# An antibody Fv against a DUF2442 domain

The binder covered a surface where two helical stretches, rich in aromatic and aliphatic side chains, lay beside a strongly acidic strand region. That surface belonged to a DUF2442 domain-containing protein from unclassified Spirochaetota.

Target sequence: MLKIKDIKWVNGYKIKVLFDGNNEKICDLSDFLEKGDFVELKDISLFKQFRNTGLSIEWPNELDLSSDTLFYIGN

Starting Fv: VH: EVQLQQSGPELVKPGASVKMSCKASGYTLNDKSRNWVKQSHGKSLEWIGRISLKRGKAFYNQKFKGKATLTVDKSSRTAHMELRSLTSADSALYFCVRREKPDGYALRYWGQGTTVTVSS VL: DILLTQSPAILSVSPGERVSFSCRASQSVYIALHWYQQRTNGSPRLVIKYASELESGIPSRFSGSGSGTDFTLSINSVESEDIADYYCQQTFFSPYTFGGGTKLEIK

This is the structural model for those sequences.
């Protein structure tokens, strides 16, 4: 799995993810937030409270996404 | 190594409720939640929901809201599922499952299952 | 709900043959698609995670491919211990649905 060096909020439901090896991607998570468990993250203040675990992004409500998922969906 | 021990089989009457348990043992550093899966007689699998071990917050498949209630006892690391208003359609094998972090939601560690039989 | 359609319902092959299992999603699940093996009287066992990642302890004859809506599990030389039911599951959108399964038979 790719290591995540840094995650920064961009705007809305977009995050910028810097992967190991200087690979950087913009991930738009808005589609995730329309359905399922991730609907809670539509609260932008909760969405912005993410943290980098090194191999995933994690939110205070214990939702997470792996680095591989972020790499796949990022541009 | 992670082991999930589920409570034994249940024979219950229609209209009753049943509560089953799932206890983790062994090494559990990345253990944050419990998933529950129903396997019906025709072998079909249905995700029921999951519960956070830390917060006790449950996320449900809408189909099982009102049927299943997930709870956790943090001190014993025991998760519970209660099924209410039982009918013959609830007769199934019920698995307790742990996902593996950080791979998201892949279900790596499966318990042995609890058989529920609803008799007339 | 995202529907996962597995085909065929039954695969019947000779030992040593290559076999492929199909799973098609009703909408994109990106790579959040996992494969499980369930032997008779056993619990499901994770085989492939995130479309193509081989789970630790699973023989290298197993492989997975695909993304989006079309996914394949393959066994490049079937052995008798591979007799089981195989299920795909998506974990992109709740509820995290399973396919109906494909039974592998050796004959």
């Amino acid at each position: 799995m790719l290591k995540i060096k840094d995650i920064k909020w961009v705007n809305g439901y977009k995050i910028k993810v810097l992967f190991d090896g200087n690979n950087e991607k913009i991930c738009d998570l808005s589609d995730f937030l329309e359905k399922g468990d991730f609907v809670e993250l539509k609260d932008i203040s909760l969405f912005k409270q993410f943290r980098n675990t090194g191999l995933s992004i994690e939110w205070p409500n214990e939702l997470d996404l792996s680095s591989d998922t972020l790499f796949y969906i990022g541009n | 190594e992670v082991q999930l021990q589920q409570s034994g089989p249940e024979l219950v009457k229609p209209g009753a409720s049943v509560k089953m348990s799932c206890k983790a043992s062994g090494y559990t550093l990345n253990d944050k939640s419990r998933n529950w899966v129903k396997q019906s007689h025709g072998k079909s699998l249905e995700w029921i929901g999951r519960i956070s071990l830390k917060r006790g917050k449950a996320f449900y498949n809408q189909k099982f809201k009102g049927k299943a209630t997930l709870t956790v006892d943090k001190s014993s690391r025991t998760a519970h599922m209660e099924l209410r208003s039982l009918t013959s359609a609830d007769s199934a094998l019920y698995f307790c499952v742990r996902r593996e972090k950080p791979d998201g939601y892949a279900l790596r560690y499966w318990g042995q299952g609890t058989t529920v039989t609803v008799s007339s | 709900d995202i529907l996962l359609t597995q085909s065929p319902a039954i695969l019947s092959v000779s030992p040593g043959e290559r076999v492929s299992f199909s799973c098609r999603a009703s909408q994109s699940v990106y790579i959040a698609l996992h494969w499980y093996q369930q032997r008779t009287n056993g619990s499901p066992r994770l085989v492939i995670k995130y479309a193509s990642e081989l789970e630790s302890g699973i023989p290298s004859r197993f492989s997975g491919s695909g993304s989006g809506t079309d996914f394949t599990l393959s066994i490049n030389s079937v052995e008798s211990e591979d007799i089981a039911d195989y299920y795909c599951q998506q974990t992109f959108f709740s509820p995290y649905t399973f396919g109906g399964g494909t039974k592998l038979e050796i004959k």

Every structure and binding outcome here was predicted by computer, not measured. Binder residues carry H: for the heavy chain or L: for the light chain, and target residues have no prefix. Numbering is sequential along each chain.

At the start, the heavy chain faced the acidic side, with salt bridges to Asp37, Glu40, Glu58 and Asp64. The light chain covered the more hydrophobic side, with CDR-L1 on Tyr72 and Ile73 and CDR-L3 on Phe32.

## Candidate 1

In the presence of H:p.Lys32Tyr, H:p.Asp103Ser and L:p.Tyr30Val, predicted binding appeared diminished. H:Lys32 in CDR-H1 had paired with Glu58, though near the like charge of Arg51, while H:Asp103 in CDR-H3 had only grazed Met1 and Ser66. L:Tyr30 in CDR-L1 had rested on Tyr72 and Ile73. The candidate could not be placed reliably, so the cost of losing the salt bridge or the light-chain ring remained conjecture.

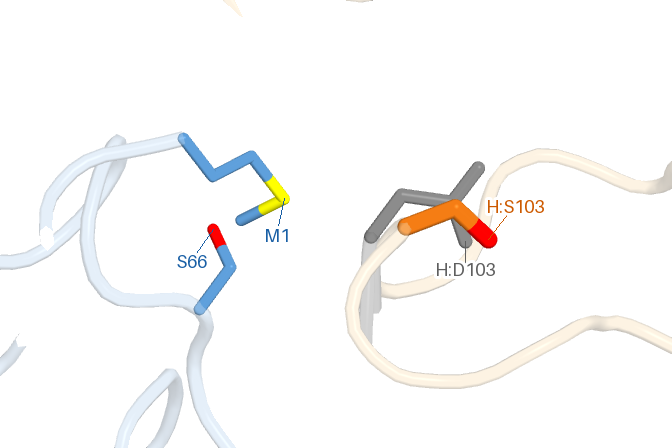
H:p.Asp103Ser near Met1 and Ser66, with the old side chain gray, the new one orange and target residues blue. Throughout, dashed lines are the polar contacts of just the one model drawn; the text counts only contacts that most of the models share.

## Candidate 2

L:p.Tyr30Gln rendered the starting design less potent at binding in the prediction. No dependable pose emerged, but a flexible, polar glutamine was probably a poor substitute for a broad ring against Tyr72 and Ile73. The same reasoning fitted the earlier valine, which was hydrophobic but much smaller.

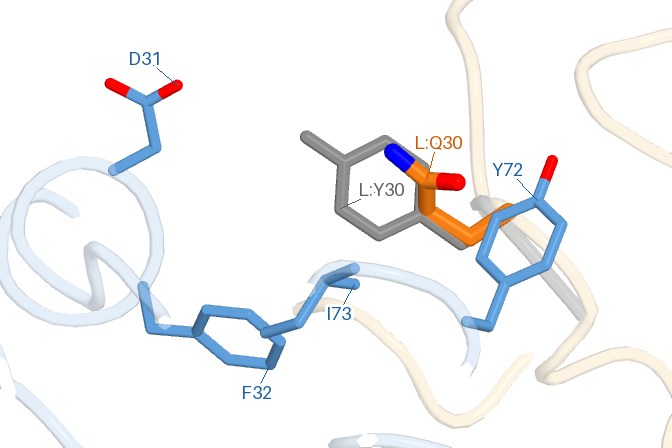
L:p.Tyr30Gln laid onto the earlier pose, beside Phe32, Tyr72 and Ile73.

## Candidate 3

Together, the replacements H:p.Arg55Leu, H:p.Gly104Ser and L:p.Phe92Leu enhanced predicted affinity, and this candidate became the running best. H:Leu55 in CDR-H2 lay against Glu62 as the arginine had, and L:Leu92 in CDR-L3 kept the contact with Phe32. In CDR-H3, the glycine had brushed Asp64, whereas H:Ser104 made no consistent contact.

Elsewhere, L:Tyr50 gained packing against Ser66, and L:Phe93 against Phe38. The light chain may have seated more closely, but no single replacement could take the credit.

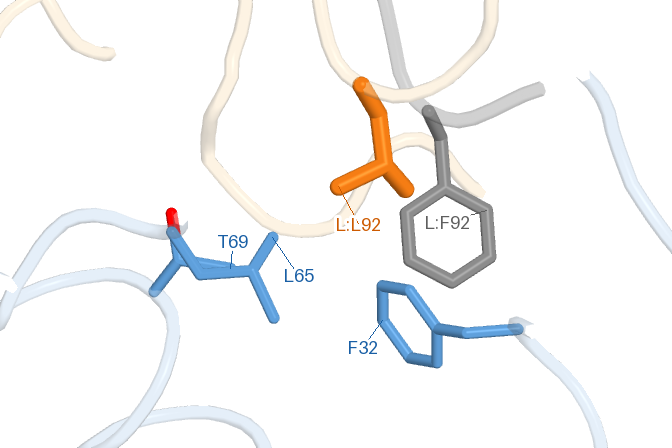
L:p.Phe92Leu beside Phe32, Leu65 and Thr69.

## Candidate 4

With H:p.Lys32Asn, H:p.Phe59Arg and H:p.Arg99Asn present, modelled binding appeared essentially unaffected, and the running best stood. The asparagines gave up the salt bridges from H:Lys32 to Glu58 and from H:Arg99, in CDR-H3, to Asp64. H:Arg59 in CDR-H2 retained the phenylalanine's packing against Asp37 and Leu63, adding salt bridges to Asp37 and Glu40 and a hydrogen bond to the Asn61 backbone.

Meanwhile H:Lys101 took over Glu58, but CDR-L3 lost contacts with Asp37 and Phe38. Gains and losses plausibly cancelled.

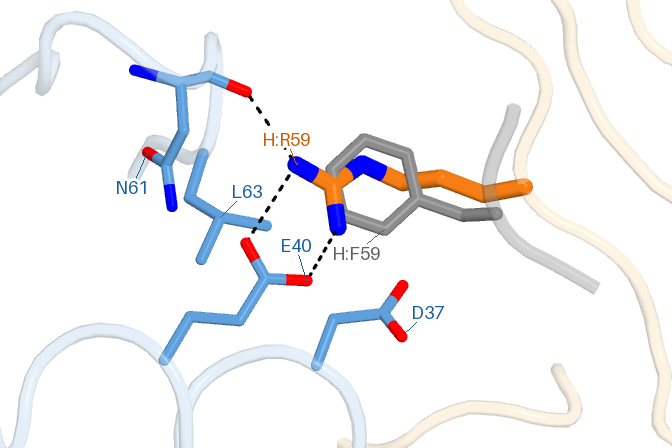
H:p.Phe59Arg among Asp37, Glu40, Asn61 and Leu63.

## Candidate 5

H:p.Ser52Tyr made the Fv a weaker predicted binder. This CDR-H2 serine had hydrogen-bonded to Glu62; the tyrosine instead leaned on Glu62 and bonded to Asp64. The pose shifted, and packing was lost between H:Tyr105 and Asp64, L:Ile31 and Asp68, and L:Tyr50 and Ser66. The ring seemingly found room only by displacing the rest of the Fv.

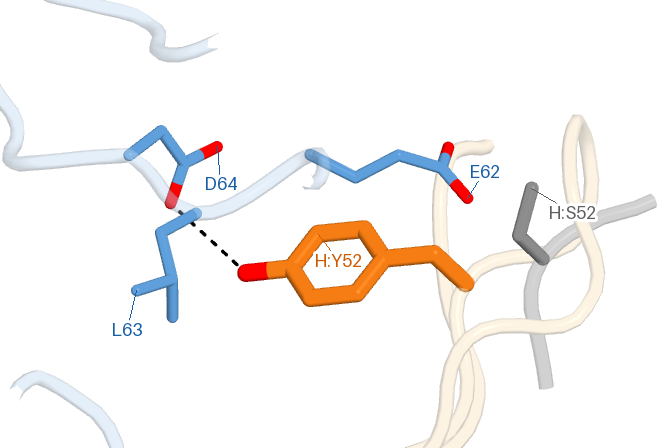
H:p.Ser52Tyr beside Glu62, Leu63 and Asp64.

## Candidate 6

The H:p.Leu53Pro replacement raised computed affinity and was carried forward. Neither leucine nor proline made a lasting target contact from this CDR-H2 position. Around it, H:Ser33 gained side-chain and backbone hydrogen bonds to Glu62, and H:Arg50 gained a salt bridge to Asp37, while H:Leu55, H:Phe59 and H:Tyr105 lost contacts along Glu62 to Asp64. Proline restricts the backbone, so it may have acted by favoring a suitable loop shape.

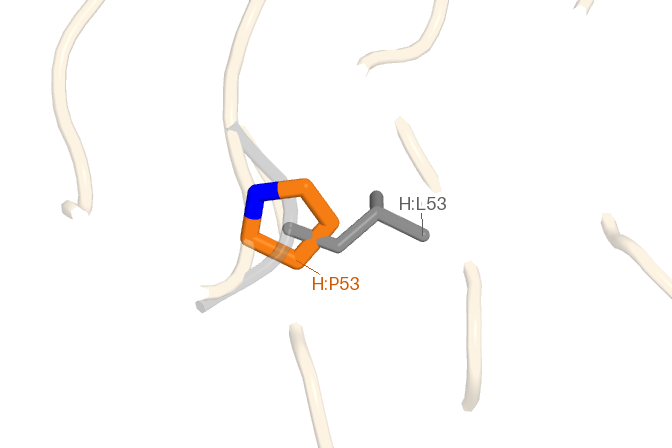
H:p.Leu53Pro, with the old binder laid onto the new pose and no target residue near enough to draw.

## Candidate 7

In the presence of H:p.Lys57Phe, L:p.Phe93Trp and L:p.Ser94Thr, predicted binding appeared greatly diminished. H:Lys57 in CDR-H2 had formed a salt bridge with Glu40. In CDR-L3, L:Phe93 had nestled against Phe32, Lys35 and Phe38, and L:Ser94 had hydrogen-bonded to the backbone and side chain of Asp37. Removing the charge or crowding the light-chain loop could have been responsible, but the candidate had no trustworthy pose and the effects could not be separated.

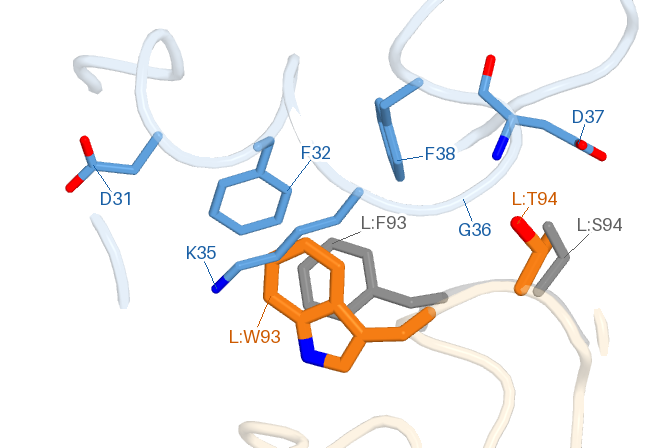
L:p.Phe93Trp and L:p.Ser94Thr laid onto the earlier pose, near Phe32, Lys35, Asp37 and Phe38.

## Candidate 8

H:p.Lys101Arg, H:p.Asp103Ala and L:p.Phe93Ile rendered the binder less potent in the model. In CDR-H3, H:Arg101 grazed Met1 where the lysine had held no stable contact, and H:Ala103 packed against Met1 and Leu55 where the aspartate had merely skimmed Leu55. L:Ile93 kept Phe32 and Lys35 but no longer reached Phe38.

Despite new contacts from H:Leu55 and H:Tyr105, hydrogen bonds from H:Ser33 to Glu62 and from H:Arg50 to the Asn61 backbone disappeared. Losses on either chain could have mattered.

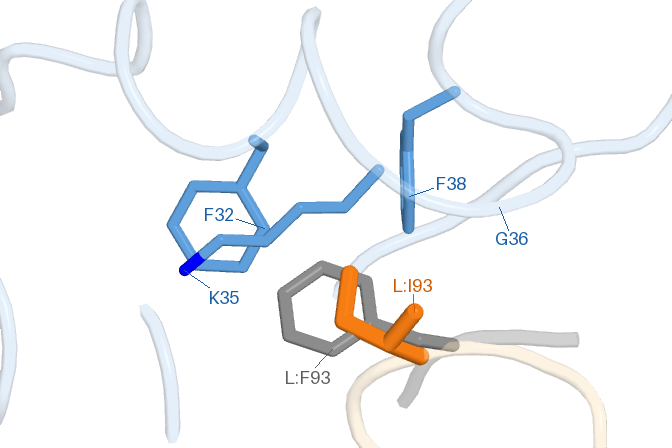
L:p.Phe93Ile beside Phe32, Lys35, Gly36 and Phe38.

## Candidate 9

The H:p.Tyr105Trp replacement was about neutral for predicted affinity and was not kept. The CDR-H3 tyrosine had lain against Asp64; tryptophan packed against Leu63 and hydrogen-bonded to the Asp64 backbone and side chain. L:Gln27 also gained a bond to Lys35, but H:Ser33 lost its backbone bond to Glu62 and H:Arg99 its salt bridge to Glu58. It looked like an even exchange.

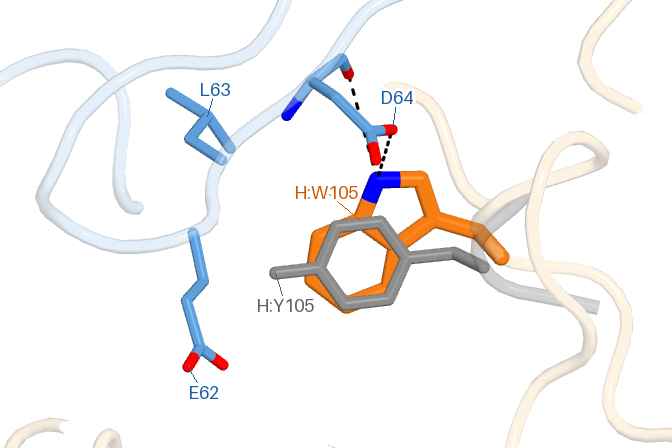
H:p.Tyr105Trp alongside Glu62, Leu63 and Asp64.

## Candidate 10

With L:p.Tyr96Met in place, computed binding appeared sharply diminished. This CDR-L3 tyrosine had made only glancing contact with Asp37 and Leu63, and the methionine variant could not be positioned with confidence. Those contacts did not explain so large a drop. The end of CDR-L3 often packs against the heavy chain, so the ring may have supported the binding site from within.

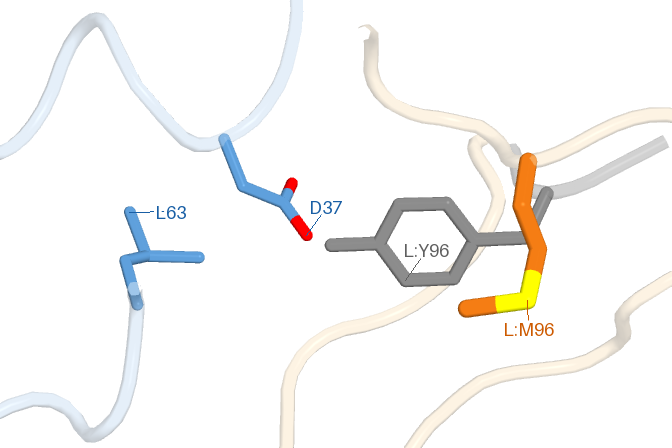
L:p.Tyr96Met near Asp37 and Leu63.

## Candidate 11

H:p.Pro102Arg, H:p.Ser104Leu and L:p.Ser94Lys left the Fv a less potent predicted binder. In CDR-H3, the proline had brushed Thr53 and Ser56, whereas H:Arg102 found no consistent partner. H:Ser104 had grazed Asp64, but H:Leu104 lay against Lys35, in what was now a different pose.

L:Lys94 traded the serine's hydrogen bonds to Asp37 for salt bridges to Asp37 and Glu40 and packing against Gly36, Asp37 and Val39. The new charge pairs apparently did not make up for the rearrangement.

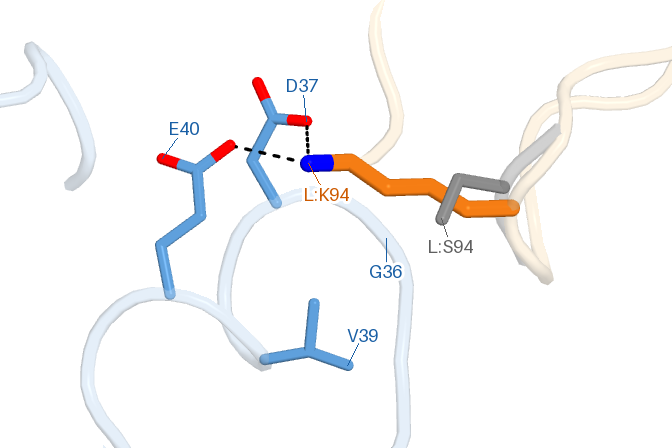
L:p.Ser94Lys near Gly36, Asp37, Val39 and Glu40, with the old binder laid onto the new pose.

## Candidate 12

The H:p.Arg99His replacement enhanced modelled affinity and joined the running best. The arginine had formed salt bridges with Glu58 and Asp64, yet histidine made no persistent target contact. H:Leu55 regained Glu62 and L:Gln27 bonded to Lys35, while H:Arg50 let go of Asp37 and Asn61, and H:Ser33 lost its backbone bond to Glu62.

These contacts did not readily account for the gain. A shorter, largely neutral ring may have fitted the base of CDR-H3 better; asparagine had been tried there only alongside other replacements.

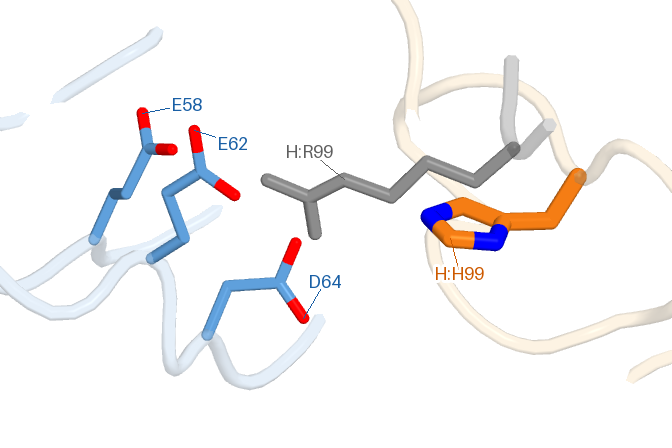
H:p.Arg99His near Glu58, Glu62 and Asp64.

## Candidate 13

In the presence of L:p.Leu92Thr, predicted binding appeared far weaker. Leucine, like the original phenylalanine, had packed against Phe32, whereas threonine yielded no reliable pose. Being shorter and more polar than either, it probably covered this hydrophobic spot poorly.

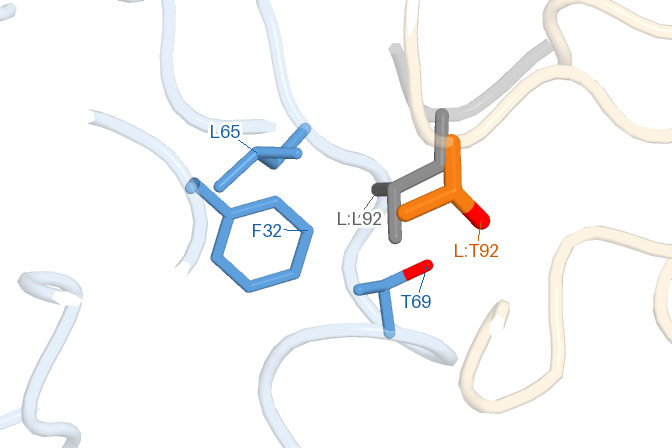
L:p.Leu92Thr beside Phe32, Leu65 and Thr69.

## Candidate 14

H:p.Leu55Phe rendered the binder much less potent in the prediction. Leucine had lain across Asn61 and Glu62, and phenylalanine retained only Glu62. H:Arg50 lost its salt bridge to Glu62, H:Tyr105 its bond to that residue's backbone, and L:Tyr50 its packing against Met1, although H:Phe59 gained Asp37 and L:Ser67 gained Tyr72. The rigid ring may have disturbed the network around Glu62 in a way that leucine and flexible arginine had not.

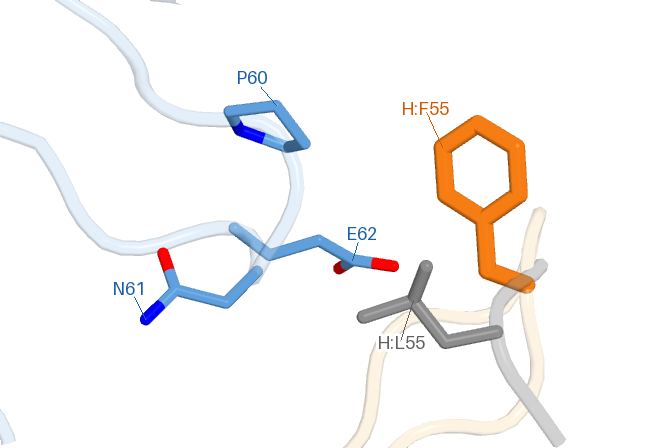
H:p.Leu55Phe beside Pro60, Asn61 and Glu62.

## Candidate 15

The L:p.Tyr50Asn replacement was roughly neutral with respect to computed affinity, and the running best stayed as it was. This CDR-L2 tyrosine had rested on Met1, while asparagine held no regular contact, and the hydrogen bond from H:Ser104 to Asp64 also vanished. Neither interaction seemed to contribute much.

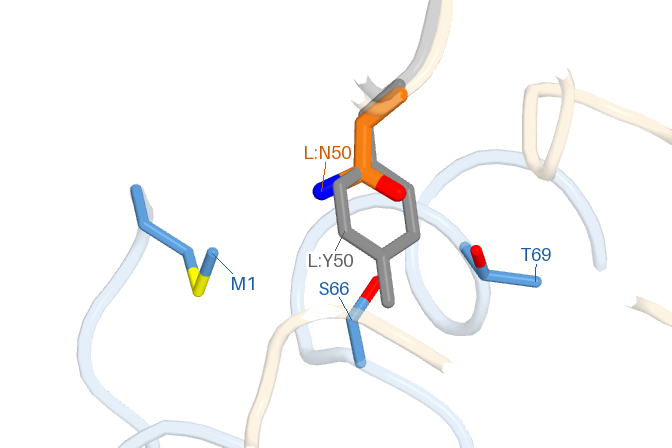
L:p.Tyr50Asn near Met1, Ser66 and Thr69.

## The final design and what the target wants

Candidate 12 was the overall best, with far better predicted binding than the start. It carried H:p.Leu53Pro, H:p.Arg55Leu, H:p.Arg99His, H:p.Gly104Ser and L:p.Phe92Leu.

Final Fv: VH: EVQLQQSGPELVKPGASVKMSCKASGYTLNDKSRNWVKQSHGKSLEWIGRISPKLGKAFYNQKFKGKATLTVDKSSRTAHMELRSLTSADSALYFCVRHEKPDSYALRYWGQGTTVTVSS VL: DILLTQSPAILSVSPGERVSFSCRASQSVYIALHWYQQRTNGSPRLVIKYASELESGIPSRFSGSGSGTDFTLSINSVESEDIADYYCQQTLFSPYTFGGGTKLEIK

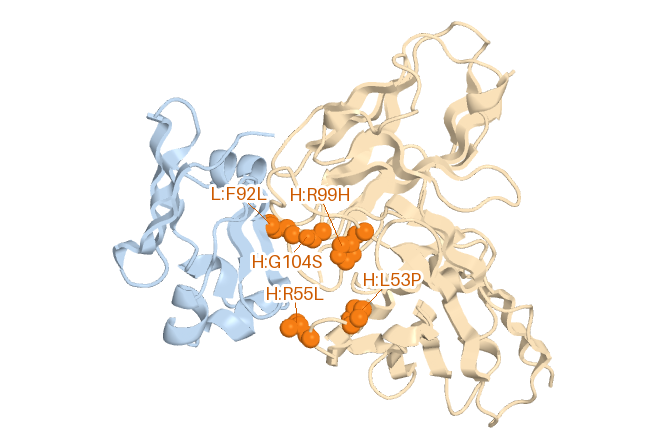
The whole final complex, with the target pale blue, the binder pale orange and side chains differing from the start as orange spheres.

On the light chain, the predictions favored hydrophobic cover for the helical patch: aromatic L:Tyr30 against Phe32, Thr69, Tyr72 and Ile73, and nonpolar L:Leu92 against Phe32. They also favored keeping L:Tyr96, despite its scant target contact. L:Phe93 reaching Phe38, L:Ser94 bonding to Asp37 and, on the heavy chain, H:Lys57 pairing with Glu40 looked worth preserving, though each was changed only in combination.

Around Glu62, the favored arrangement was basic H:Arg50, small hydrogen-bonding H:Ser52 and aliphatic H:Leu55, with H:Pro53 and H:His99 apparently helping indirectly. The predictions argued against bulky rings in place of H:Ser52 or H:Leu55, and against smaller polar side chains in place of L:Tyr30 or L:Leu92. Acidic as this surface was, they seemed to favor a close fit over extra salt bridges.